Client: The target is a PPPDE domain-containing protein from Pseudogymnoascus: MPRLYIAMYEAGTGNYEHWALCVDGDGDNAPTIFEVSGEHGTFAKSAVQDEPESRLLHKRNIAVGEVNERDMPELLKVIDDAKVDNETTEWNCQDYVIEILETLYEECIIDEDDEEFKRGMKKAKDKYFGPL

My starting design is a 71-residue minibinder: SEPIEEMMNILQALVDYLKEQGMPVDEARAILRAMYRELKKEVQKEDGNLSEAIRKVIRTGFRALLRELEQ

Where do they meet?

Consultant: Binder helices 2 and 3 face a largely acidic site, spanning target Arg70, Asp71, Glu74 and much of Tyr105 through Asp113. All structures and outcomes here are computed predictions, plausible but untested by experiment. Each variant is compared with its parent, the best design so far.

Client: What do p.Lys40Thr and p.Arg63Lys do to the binder?

Consultant: Predicted affinity is about the same, so the parent stays. There, Lys40 grazes target Glu106, and Arg63 forms salt bridges with target Asp111, Glu112 and Asp113. The variant has no reliable pose, leaving its contacts unknown.

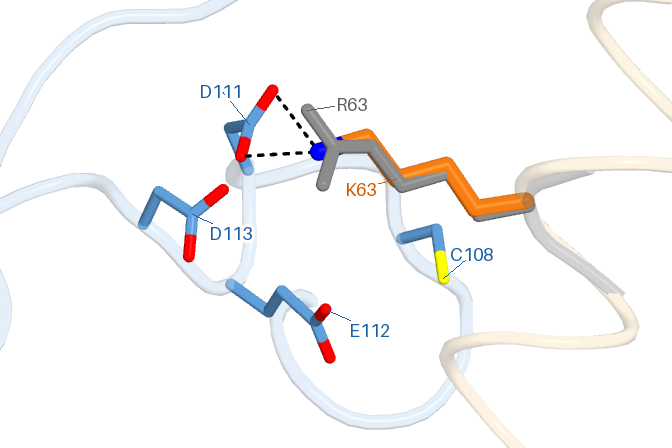
p.Arg63Lys, with the old side chain gray, the new one orange, and target Cys108, Asp111, Glu112 and Asp113 blue. Dashes in these pictures mark polar contacts in a single prediction; the text goes by what most predictions agree on, which may be fewer bonds.

Client: And p.Arg55Gly, in helix 3?

Consultant: Predicted affinity is essentially unchanged, and the parent stays. The salt bridge to target Glu106 goes, but Tyr36 gains a hydrogen bond to that residue and Lys40 pairs with target Glu107, perhaps compensating.

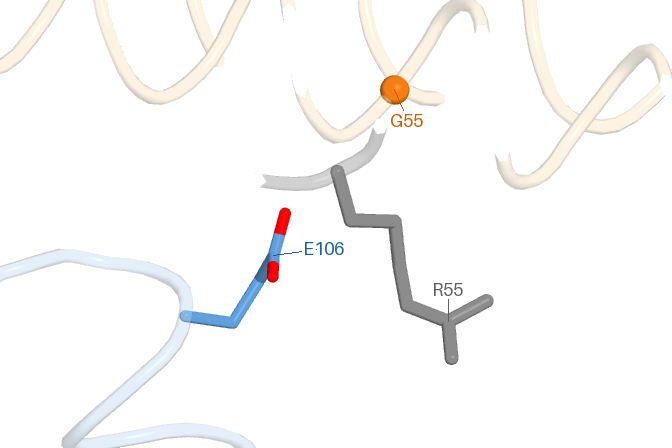
p.Arg55Gly beside target Glu106.

Client: What about p.Arg37Asp, in helix 2?

Consultant: Predicted affinity is lower. Arg37 forms salt bridges with target Glu74 and Glu107. The new pose is uncertain, but those acids would probably repel aspartate.

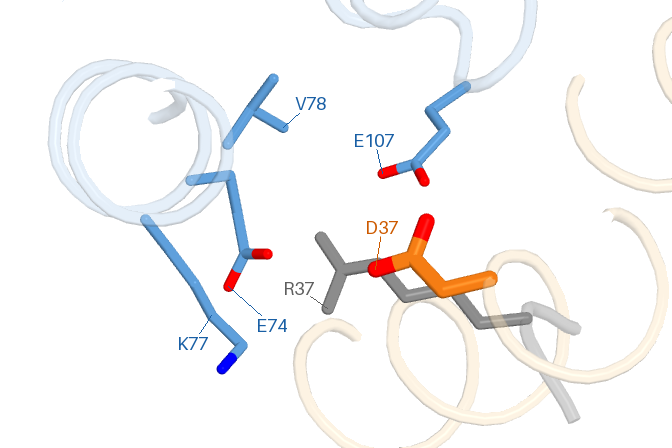
p.Arg37Asp laid onto the parent's pose, with target Glu74, Lys77 and Glu107.

Client: And p.Arg29Pro with p.Arg37Ala?

Consultant: The pair lowers predicted affinity, with no dependable pose. It removes the charges that pair with target Asp71, Glu74 and Glu107, and proline may distort helix 2. Either substitution could be responsible.

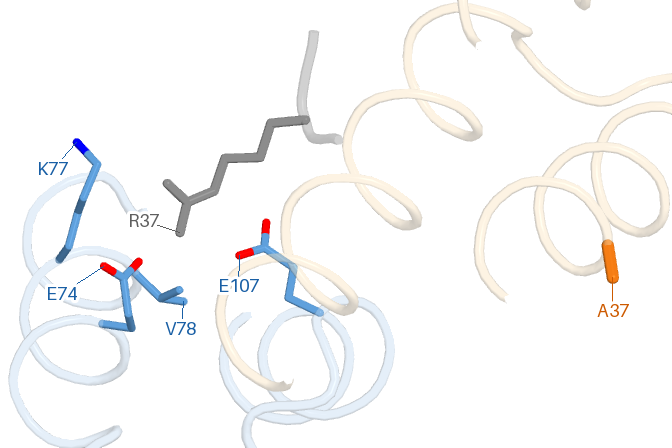
p.Arg37Ala on the parent's pose, near target Glu74, Lys77 and Glu107.

Client: How about p.Glu5Asp with p.Arg63Gln?

Consultant: Predicted affinity is higher, and both carry forward. Gln63 trades arginine's salt bridges for packing against target Cys108 and Asp111, with hydrogen bonds to Asp111 and the Glu112 backbone. Binder Arg67 picks up target Asp113. That arrangement may suit the loop better, though position 5, in helix 1, could contribute despite lacking persistent target contact.

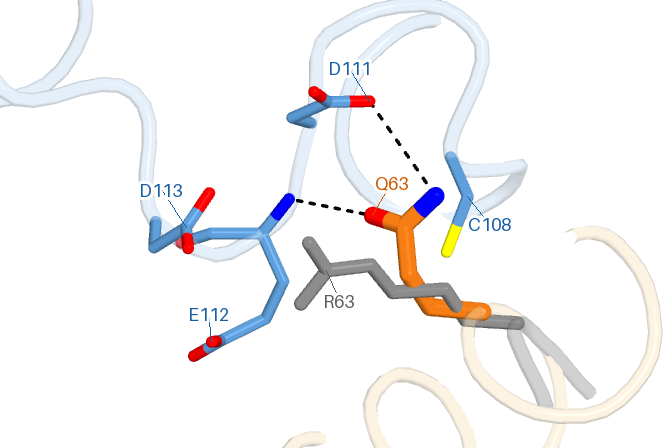
p.Arg63Gln beside target Cys108, Asp111, Glu112 and Asp113.

Client: And p.Ile10Asn with p.Glu70Asp?

Consultant: Predicted affinity is much higher, making this the parent. Position 10 stays off the interface, while the shorter Asp70 loses the salt bridge to target Arg70. Binder Val25 now rests against that arginine, and Lys40 pairs with target Glu107. These contacts don't readily explain so large a gain.

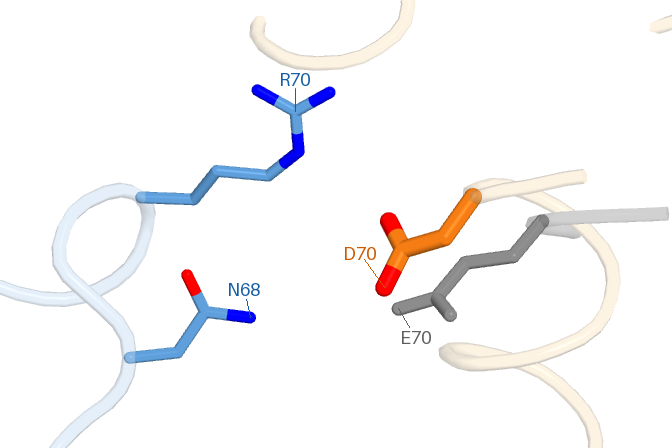
p.Glu70Asp near target Asn68 and Arg70.

Client: What happens with p.Lys56Arg and p.Leu66Phe?

Consultant: They give much lower predicted affinity. In the parent's helix 3, Lys56 lies against target Glu112 and Leu66 brushes target Cys108. Larger side chains may fit poorly, but the variant cannot be placed reliably.

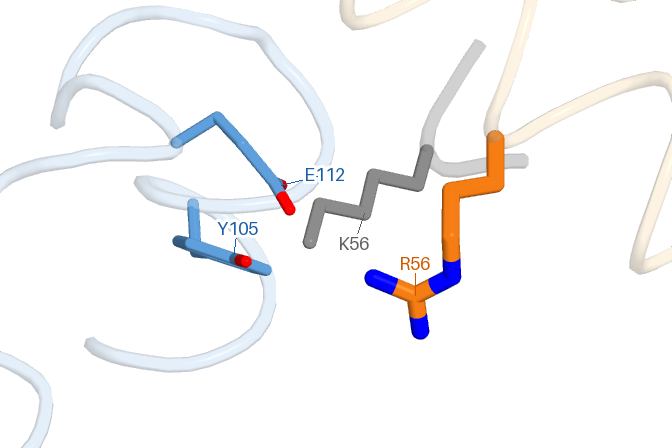
p.Lys56Arg beside target Tyr105 and Glu112.

Client: And p.Arg37Met with p.Arg59Leu?

Consultant: Predicted affinity is far lower, and the pose is unresolved. Arg37 pairs with target Glu74 and Glu107, and Arg59 with target Glu106 and Glu112. Hydrophobic replacements cannot form those salt bridges, which probably explains the loss.

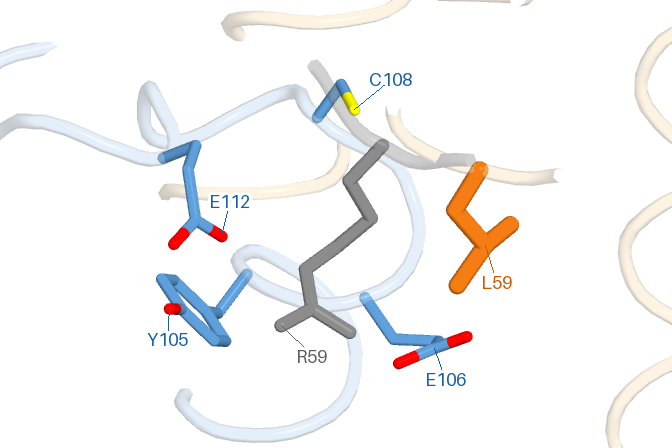
p.Arg59Leu on the parent's pose, with target Tyr105, Glu106, Cys108 and Glu112.

Client: What about p.Asp26Gly with p.Lys40Gly?

Consultant: This variant has lower predicted affinity. Asp26 pairs with target Arg70 and Lys40 with target Glu107, whereas neither glycine keeps a lasting contact. Glycine's flexibility may also loosen helix 2.

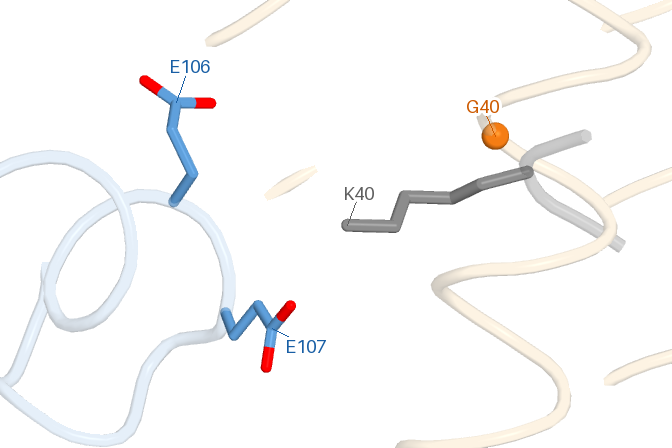
p.Lys40Gly beside target Glu106 and Glu107.

Client: And p.Arg33Leu with p.Arg59Lys?

Consultant: Predicted affinity is sharply lower, without a trustworthy pose. Leucine cannot reproduce Arg33's salt bridge to target Asp71 or its hydrogen bonds to the target backbone at Glu107 and Cys108. Lys59 keeps its charge but may reach target Glu106 and Glu112 differently.

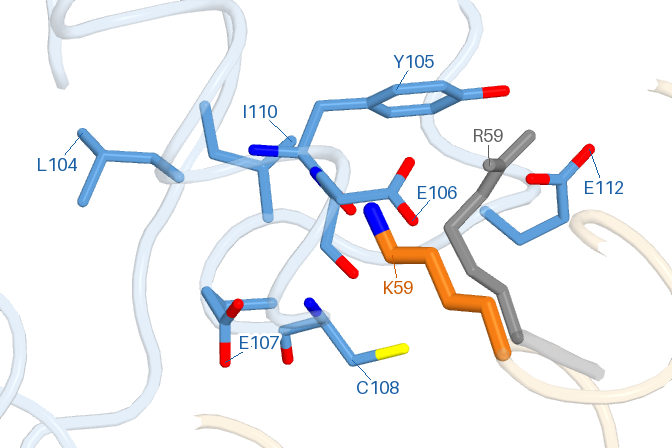
p.Arg59Lys on the parent's pose, with target residues including Tyr105, Glu106 and Glu112.

Client: How do p.Phe62Met and p.Gln63Tyr fare?

Consultant: Predicted affinity comes out much lower. Met62 still sits against target Cys108, as phenylalanine does. Tyr63 contacts target Cys108 and Asp111 but lacks glutamine's hydrogen bond to the Glu112 backbone, and binder Arg67 loses target Asp113. Those polar losses may matter, though neither substitution is isolated.

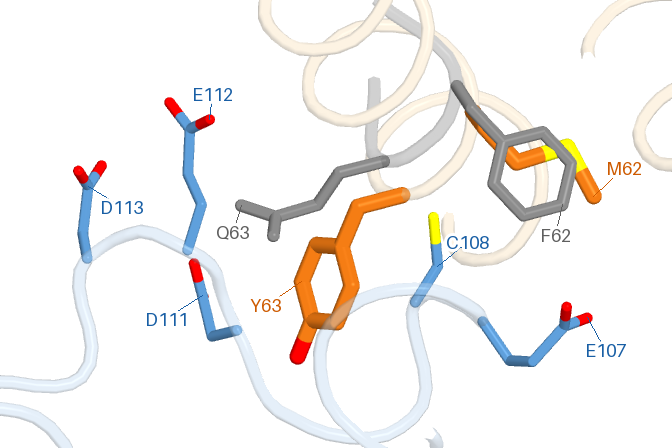
p.Gln63Tyr and p.Phe62Met, with target Glu107, Cys108 and Asp111 through Asp113.

Client: What about p.Arg33Lys alone?

Consultant: Predicted affinity is far lower. The new contacts are uncertain, but charge alone appears insufficient. Arginine's broad guanidinium group can engage target Asp71 and the backbone of Glu107 and Cys108 together, which lysine, like leucine, probably cannot.

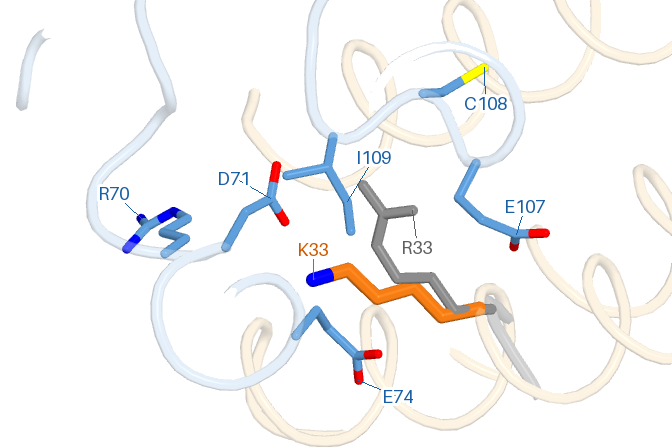
p.Arg33Lys on the parent's pose, with target residues including Asp71, Glu74, Glu107 and Cys108.

Client: And p.Asp26Asn with p.Arg59Tyr?

Consultant: Together they leave predicted affinity much lower, and no clear pose emerges. Both remove a charge, presumably sacrificing salt bridges from Asp26 to target Arg70 and from Arg59 to target Glu106 and Glu112.

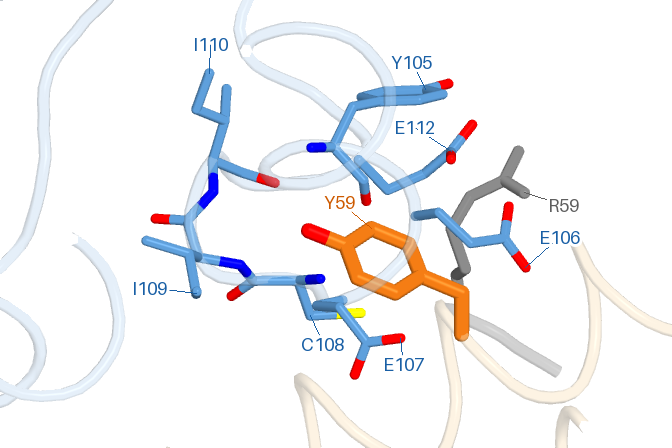
p.Arg59Tyr on the parent's pose, with target residues including Tyr105, Glu106 and Glu112.

Client: What do p.Tyr36Lys and p.Asp70Tyr do?

Consultant: They lower predicted affinity greatly. Tyr36 hydrogen-bonds to the backbone of target Glu106, while Asp70 only skims target Asn68 and Arg70. Losing that bond or adding bulk at position 70 could be responsible; the pose is too uncertain to tell.

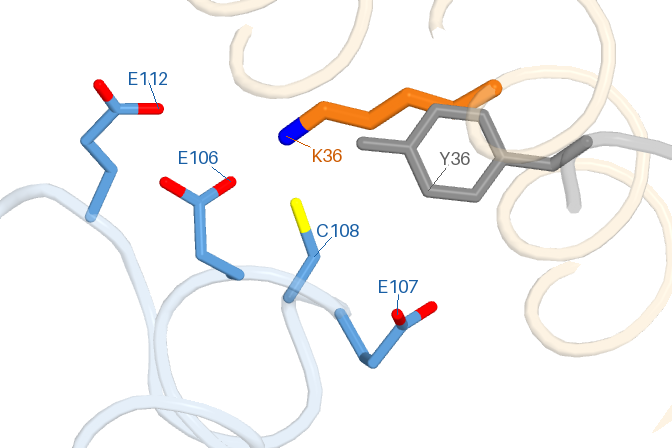
p.Tyr36Lys near target Glu106, Glu107, Cys108 and Glu112.

Client: And p.Leu66Gln?

Consultant: Predicted affinity is much lower. Both side chains only brush target Cys108, with glutamine also grazing target Asp71, but binder Arg33 loses its hydrogen bond to the Cys108 backbone. Leucine may support the packing that positions Arg33.

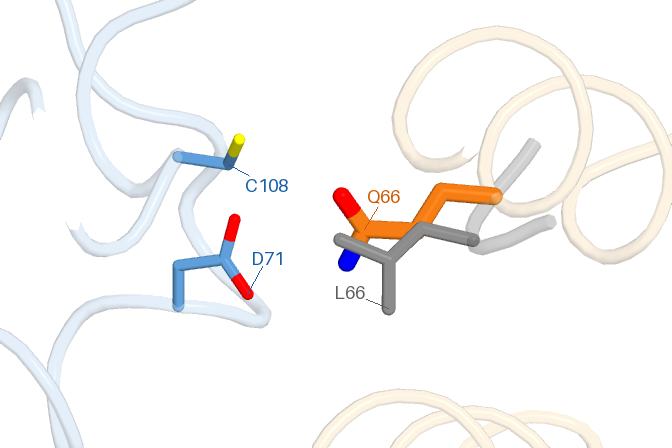
p.Leu66Gln beside target Asp71 and Cys108.

Client: How about p.Ile54Gln, in helix 3?

Consultant: Predicted affinity is higher, and this becomes the parent. Neither side chain makes sustained target contact. Elsewhere, Arg59 gains packing against target Glu112 as Lys56 loses it, and Val25 and Lys40 lose their contacts with target Arg70 and Glu107. These shifts offer no clear explanation.

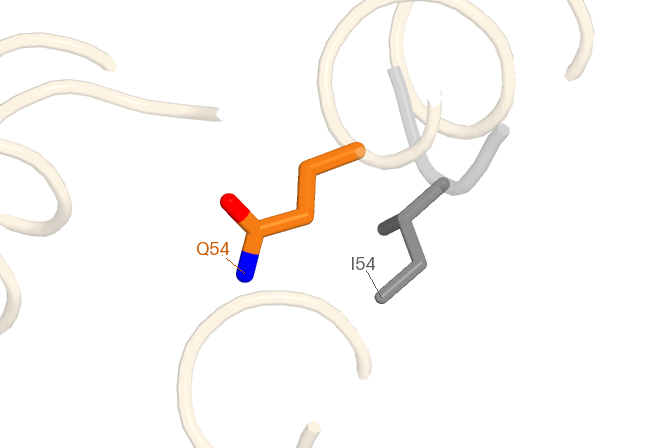
p.Ile54Gln, with no target residue close enough to draw.

Client: And p.Arg29Asp with p.Gln63Glu?

Consultant: Predicted affinity is far lower, with no settled pose. In the parent, Arg29 pairs with target Asp71, and Gln63 lies against target Asp111 and bonds to the Glu112 backbone. Both substitutions would put negative charge near acids, so repulsion is plausible.

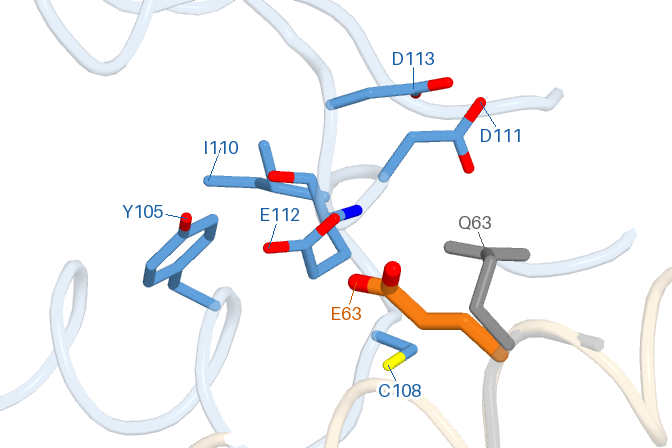
p.Gln63Glu on the parent's pose, with target residues including Cys108, Asp111, Glu112 and Asp113.

Client: Which design is best overall?

Consultant: The one carrying p.Glu5Asp, p.Ile10Asn, p.Ile54Gln, p.Arg63Gln and p.Glu70Asp: SEPIDEMMNNLQALVDYLKEQGMPVDEARAILRAMYRELKKEVQKEDGNLSEAQRKVIRTGFQALLRELDQ

Its predicted affinity is much higher than the starting design's, and its interface is modelled with confidence.

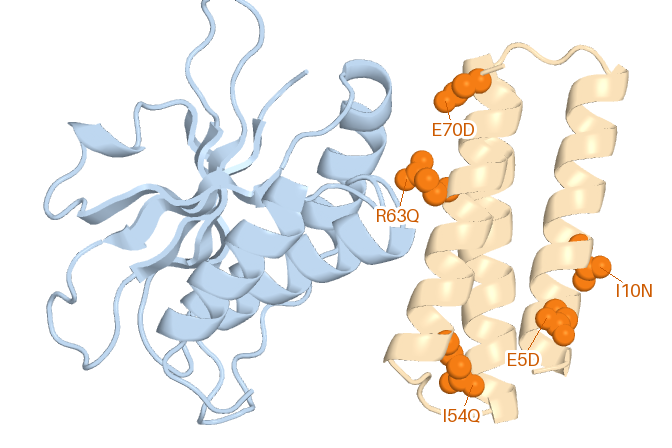
The final complex, with the target pale blue, the binder pale orange and side chains that differ from the start as orange spheres.

Client: What does this target want from a binder?

Consultant: The predictions favor arginines facing its acids. On helix 2, Arg33 engages target Asp71 and the backbone of Glu107 and Cys108, while Arg37 bridges target Glu74 and Glu107. Single substitutions support both. Arg29 near target Asp71 and Arg59 near target Glu106 look valuable too, though that evidence comes from paired substitutions. Arg55 appears dispensable in the starting design.

Around them, the favored design has aromatic Tyr36 and Phe62 against the target's Glu106 to Cys108 stretch, with hydrophobic Leu66 nearby. Neutral, polar Gln63 and positive Arg67 meet the acidic loop, and Asp70 now pairs with target Arg70.

The predictions argue against acids facing acids, stripping charge from the central arginines, lysine at position 33 and glutamine at position 66. They also favor polar Gln54, so positions outside the interface deserve attention.